Q: What is the target, and where does the binder sit?

A: The target is a cytochrome c from Alteromonadaceae. An antibody Fv sits on a patch of helices and loops, where small and nonpolar residues lie alongside an arginine and an aspartate. All structures and outcomes here are computed predictions, and none has been measured.

Q: Here is the target sequence: MKKLCLLVCLTLGFTASVTAEGDPEAGKAKSAVCAACHGPDGNSMIDMNPKIAGQHANYLAKQLTEFRLASSTGGAEGRNNAVMNGMAAPLSDQDIADLAAYFSSQEAKPGATPENFVEAGAALYRGGDADRGVTACIACHGPSGNGMQLAGFPDISGQHVAYTTAQLKAFRAGERHNDMNGMMRDVASKLTDEDIEILANYIAGLH

And here is the starting Fv: VH: EVQLQQSGPELVQPGASVKISCKTSGYTFTSYNKHWVKQSHGKSLEWIGGIYPDDGFPSYKQSFKDKATLTVDKSSSTAYMELNSLTSEDSAVYYCATDWFEYWGQGTLVTVSA VL: DILLTQSPAILSVSPGERVSFSCRASQSVFIIVHWFQQRINGSPRLLIEYASIPESGIPSRFSGSGSGTDFTLTINSVESEDIADYYCQQFSVYPYTFGSGTKLEIK

Computed backbone of the complex, before any changes:
């Protein structure tokens, strides 16, 4: 980790802004362009645009950094999404830290799980399926879907069904490959389309 | 600080039931499962089951489905495990633990008189 | 159920020696393995989470490694306070399972 920081930080002056853990007020001032898709507080009303309110700041910073990386590497590295690659391309490291601090400080609005998915969703989310090699989501994301910030496991609770579905499919296909050590690709590779539908609907009601 | 305080030791006759409590403090009781683990003398740990206090829904290892009943009381931040139809094979220390097993109770010794 | 096989059953070493505890899963559990220490008359204590991440407050001589089916707990320089039973646990799927344990003895 320390060696990686030396390689990533070409000038120590940029890392001197350790207050780059982000300033929520500065992030709010920079967030107007984000609001069109994610809402002014990060509670997107459009189901293909994720809710980012209350998400862990380090996860948001990682995603913005990796959208920017994909822009500069033609999608070879980082996280590929044409819209977000373009939006992230001009952001400085400080901009990313500030935006992450702002949206992480916002309160997430809950979603809901349709009744017909509650039983199957709880069973698969909590217990996995050993016979099919399906890892339980709860092992990393917790019973409420709130994740674990220090381990880098994002809060997935209350996320739009369409967004969660798209991301699980993208991981399964290897199209999204910015997961640390291939964790989500390995998990998603075991999921059928039916599993993904069940989980995405179950996750939407977590909080 | 997070604490899981279990009820005291039980000496019981075969065929009886026992109910063990696990009171949680220093932690949001409803946010995490409470797990129960059996340890017979000189043996390894065996997961019995867990319960999510928010919905009160338990999950059991198959071999314990007819032996153990898990419940919660949200108002007292207390999880319970009832063991029924006790035999000498049920003599063990029983632990409660939180999700990810970061915090454990002190254990409750159950002795079923032979 | 996922079987966790620990070896050896007993480790007997002198203070200051390096020791390794082995845990093998009957199927892949990725990195979703914990290691526990249990001293005599004590509750299990979480040492290593997710195969390799030390729990807060754990001495730096403890480390973990592995993924998939093979996992190792290492004590770099054993101290007398390390006398205990050591267990691995998988929590990737229900039912959660523990290994059979390895007893560490200090001579």

How are the residues named?

A: Numbering runs sequentially along each chain. Binder residues carry HC for the heavy chain or LC for the light chain, and unprefixed residues are the target's. Each round is compared with the parent sequence, the best design so far.

Q: Round 1 changes F to L at LC position 30 and S to T at LC position 92. What happens?

A: The pair is predicted to be beneficial and is carried forward. In CDR-L1, LC L30 rests against T135 and D186, whereas the phenylalanine meets M183. In CDR-L3, LC T92 keeps the backbone hydrogen bond with A136 and adds contact with T135. LC I31 takes over M183, and LC I32 reaches C140. The loops may fit more closely, though neither substitution can be credited alone.

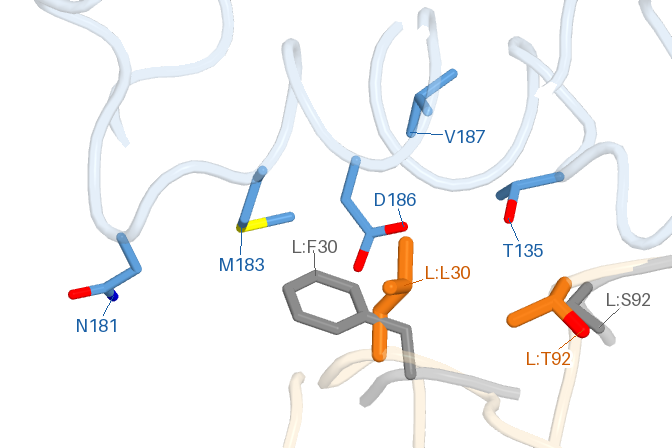
F to L at LC 30 and S to T at LC 92 near target T135, M183 and D186, with old side chains gray, new ones orange and target residues blue. Only one of the repeated predictions is pictured each time, with dashes for its possible hydrogen bonds; some don't hold up in repeat predictions, and the text doesn't count them.

Q: What about round 2, with Y to K at HC position 32 and I to F at LC position 32?

A: It is inferior by the score, so the parent sequence stays. In CDR-H1, the lysine only grazes P143, which the tyrosine lies against. LC F32 keeps A139 and C140 and adds T135, but HC W100 loses its hydrogen bond to the A139 backbone. Either the lost ring or the added bulk could be responsible.

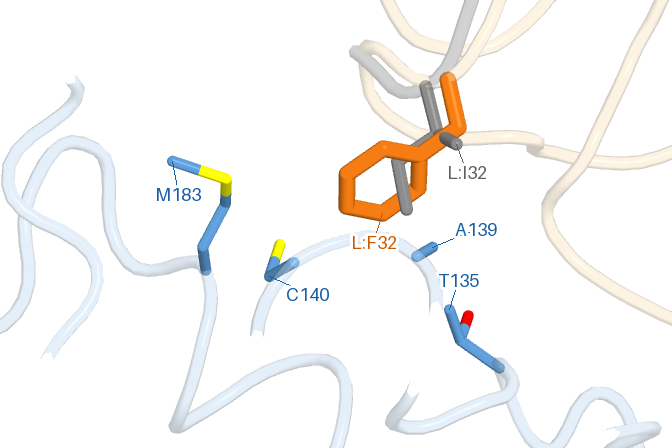
I to F at LC 32, beside target T135, A139 and C140.

Q: Round 3 takes L to K at LC position 30 and Y to V at LC position 96. How does it fare?

A: It is predicted to be strongly deleterious and is dropped. LC K30 trades T135 for V187 and forms a salt bridge with D186, but it also approaches K190, whose like charge may offset that gain. In CDR-L3, LC V96 loses the tyrosine's faint contact with R126 and I138.

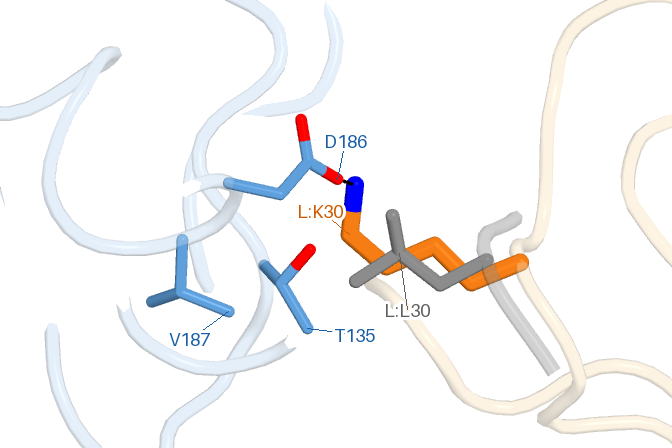
L to K at LC 30, with target T135, D186 and V187.

Q: And round 4, F to N at LC position 91 with Y to F at LC position 96?

A: By the score it is far inferior, and neither substitution is kept. The ring of LC F91 lies on A139, while asparagine hardly reaches it. LC F96 has no stable contact, and LC V93 loses G128. A small polar side chain probably covers the alanine poorly, although the missing hydroxyl at LC 96 may also matter.

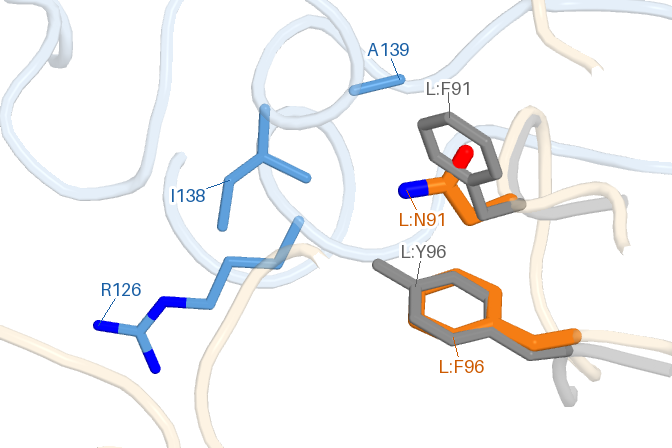
F to N at LC 91 and Y to F at LC 96, near target R126, I138 and A139.

Q: Round 5 brings Y to K at HC position 52 and E to Y at LC position 49. What follows?

A: The predicted effect is deleterious, leaving the parent sequence in place. HC Y52, in CDR-H2, packs against R126 and P143 and hydrogen-bonds to S144. Lysine retains only R126, bringing two positive charges together. That plausibly outweighs the new contacts of framework residue LC Y49 with M148 and of LC I53 with A151.

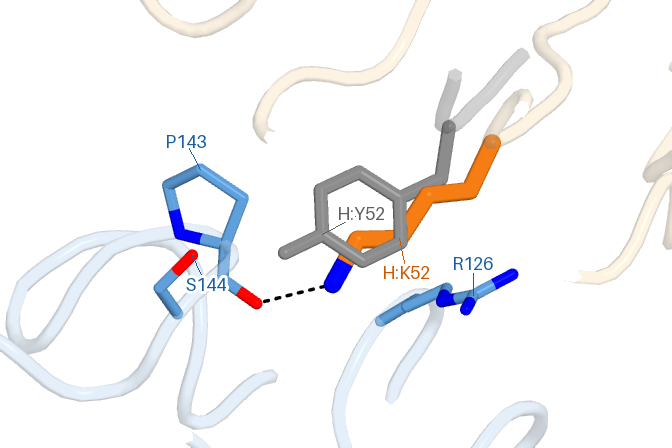
Y to K at HC 52, beside target R126, P143 and S144.

Q: What does round 6 give, with D to G at HC position 55 and F to W at HC position 57?

A: It is far inferior by the score and is discarded. In the parent's CDR-H2, HC D55 forms a salt bridge with R126, which HC F57 just brushes. The variant cannot be placed reliably, so its contacts are unknown, but glycine cannot supply that charge.

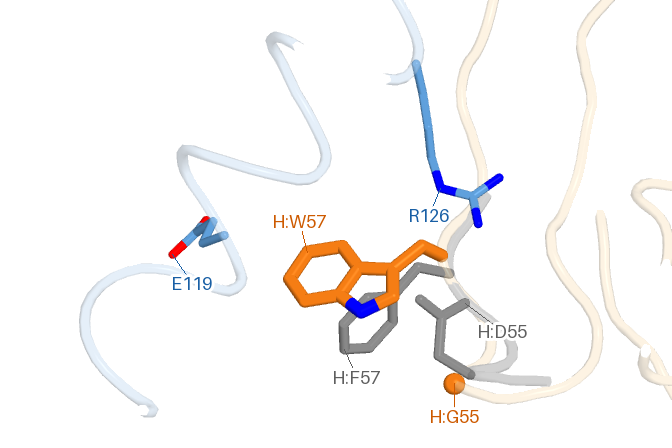
D to G at HC 55 and F to W at HC 57, with target E119 and R126.

Q: Round 7 has Y to E at HC position 52 and D to Y at HC position 55. What is the result?

A: This pair is also predicted to be strongly deleterious and is dropped. No dependable binding arrangement emerges. The ring and the acidic group effectively swap places, which suggests that their exact locations around R126 matter.

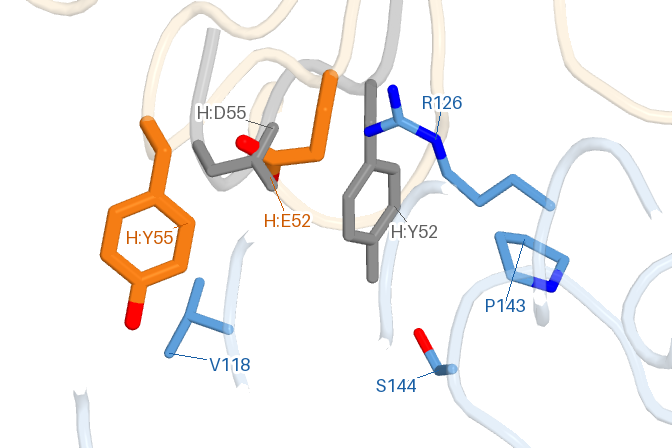
Y to E at HC 52 and D to Y at HC 55, near target V118, R126 and P143.

Q: How about round 8, Y to F at HC position 52 and W to F at HC position 100?

A: It is superior by the score and becomes the parent sequence. HC F52 keeps R126 and exchanges P143 and S144 for I138. In CDR-H3, HC F100 gives up the tryptophan's M148 contact and its hydrogen bond to A139, instead lying across I138, A139, G142 and P143. LC I53 gains A151, while LC V93 loses G128. Together, the rings' nonpolar packing appears to outweigh the lost hydrogen bonds.

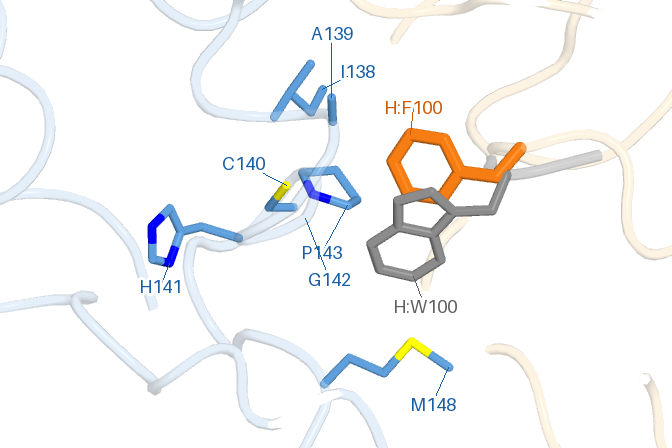
W to F at HC 100, among target I138, A139, G142, P143 and M148.

Q: Round 9 changes F to Q at HC position 57 and V to Y at LC position 93. What happens?

A: The score puts it far below its parent, an inferior design that is set aside. In the parent, HC F57 skims R126 and LC V93 rests on A130. Tyrosine may be too broad for that spot, but with no trustworthy model of the complex, contacts cannot explain the result.

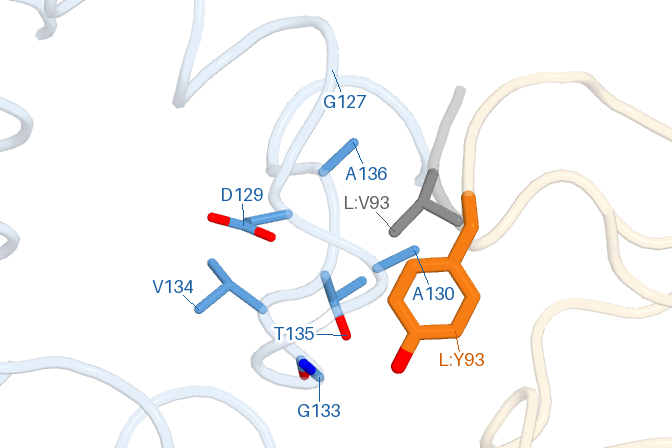
V to Y at LC 93, near target A130 and G133.

Q: And S to K at HC position 31 with D to F at HC position 55, in round 10?

A: They are predicted to be strongly deleterious and are not kept. HC K31 hydrogen-bonds to the H207 backbone, where serine has no steady partner. HC F55 meets V118 instead of pairing with R126, and HC F52 loses I138. New contacts, including a hydrogen bond from HC N33 to R126, apparently do not make up for these losses.

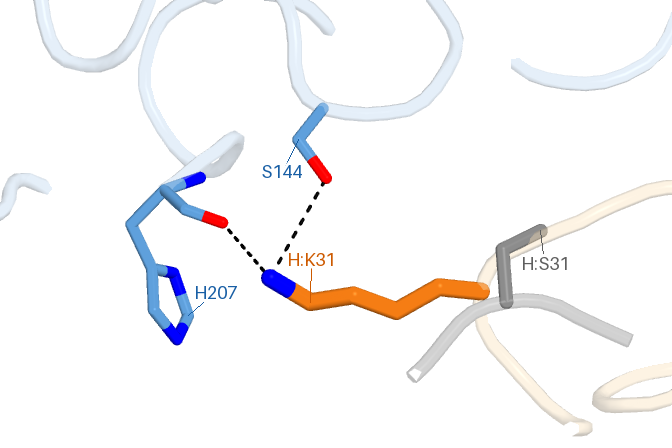
S to K at HC 31 near target S144 and H207, with the old binder laid onto the new pose.

Q: Round 11 makes F to R at HC position 52 and D to S at HC position 99. How does that go?

A: It is far inferior by the score, so the parent sequence stands. There, HC F52 lies against R126 and I138, and HC D99 lightly touches P143. The variant's placement is uncertain, so repulsion between the new arginine and R126 is only a plausible cause.

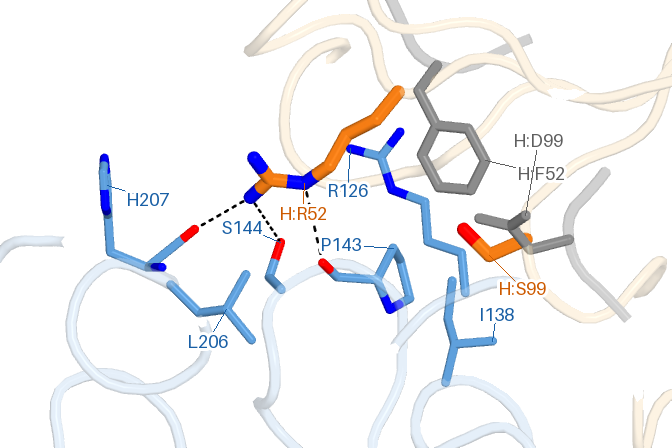
F to R at HC 52 and D to S at HC 99, with target R126, I138 and P143.

Q: What of round 12, I to L at LC position 53 and V to M at LC position 93?

A: The predicted effect is beneficial, and both join the parent sequence. LC L53, in CDR-L2, keeps the contact with A151. LC M93 holds A130 and extends to G133, although LC T92 loses T135. A long, flexible side chain may suit these small residues, but its contribution is not isolated.

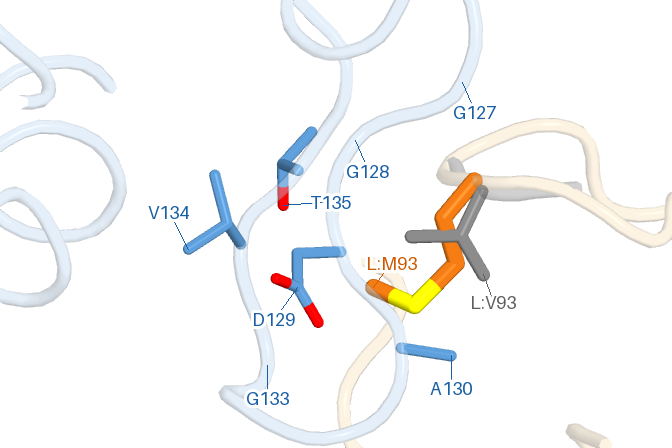
V to M at LC 93, beside target A130, G133 and T135.

Q: Round 13 pairs F to Q at HC position 52 with Y to I at LC position 94. What is predicted?

A: The pair is predicted to be deleterious and is dropped. HC Q52 keeps R126 but loses I138. LC I94 preserves the backbone hydrogen bond with G127 but no longer touches R126. Flat rings often pack well against arginine, so removing them may be the cost.

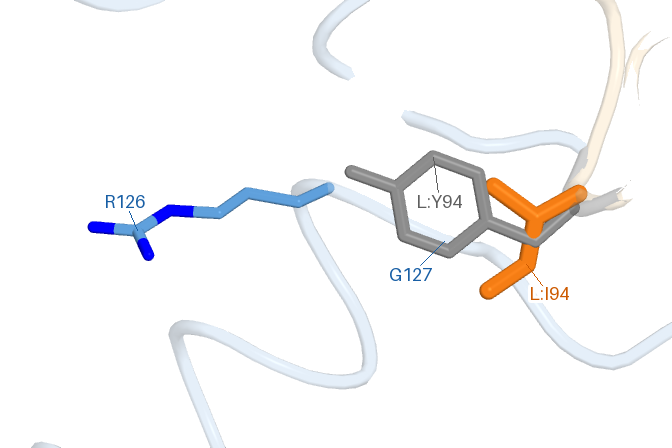
Y to I at LC 94, with target R126 and G127.

Q: And round 14, F to L at HC position 52 and L to F at LC position 53?

A: By the score it is inferior, and the parent sequence is unchanged. HC L52 touches R126 without reaching I138, LC F53 stays on A151, and HC Y32 gains P143. This hints that being nonpolar is not enough at HC 52.

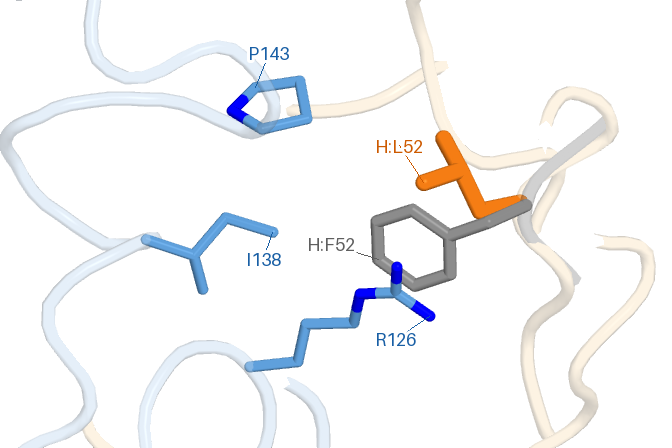
F to L at HC 52, near target R126, I138 and P143.

Q: Round 15 changes S to N at HC position 31 and I to A at LC position 32. How does it fare?

A: It is predicted to be deleterious and is not retained. HC N31 loses a glancing contact with P143, and LC A32 loses A139 and C140, while HC F57 picks up A122. Alanine is probably too short to fill the isoleucine's place.

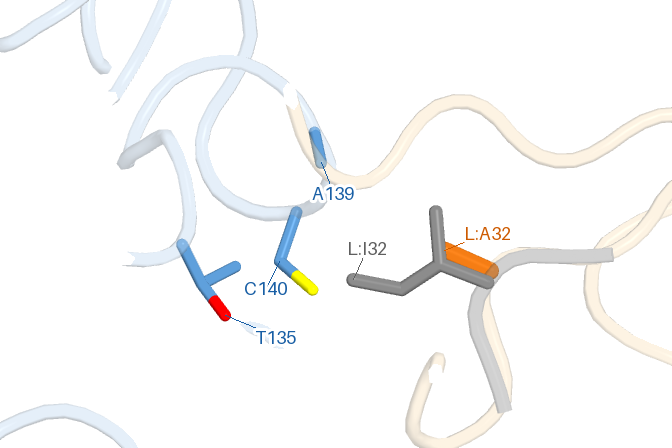
I to A at LC 32, beside target T135, A139 and C140.

Q: Which design is best overall?

A: The round 12 design, which is far superior to the start by the score and has a confidently predicted interface. It carries HC F52, HC F100, LC L30, LC L53, LC T92 and LC M93.

Its sequence is: VH: EVQLQQSGPELVQPGASVKISCKTSGYTFTSYNKHWVKQSHGKSLEWIGGIFPDDGFPSYKQSFKDKATLTVDKSSSTAYMELNSLTSEDSAVYYCATDFFEYWGQGTLVTVSA VL: DILLTQSPAILSVSPGERVSFSCRASQSVLIIVHWFQQRINGSPRLLIEYASLPESGIPSRFSGSGSGTDFTLTINSVESEDIADYYCQQFTMYPYTFGSGTKLEIK

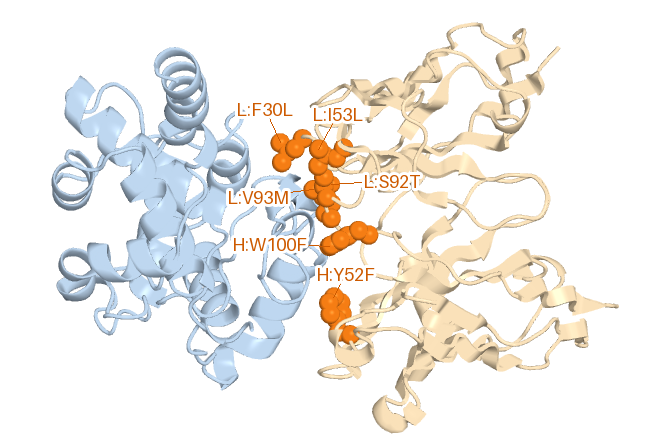
The final complex, with the target pale blue, the binder pale orange and side chains that differ from the start as orange spheres.

Q: What does this target want from a binder?

A: Since the substitutions come in pairs, preferences at single positions are inferences. Around R126, the predictions favor aspartate at HC 55 and aromatic rings at HC 52 and LC 94. Across I138 to P143, they favor nonpolar packing from phenylalanines at HC 100 and LC 91 and isoleucine at LC 32. Leucine at LC 30 and methionine at LC 93 appear to suit the neighboring surface.

The best model also keeps hydrogen bonds to the target backbone, from LC Y50 to A139, LC T92 to A136 and LC Y94 to G127. The predictions disfavor positive charge beside R126 or K190, loss of the HC D55 salt bridge, and small replacements for the LC side chains covering A139.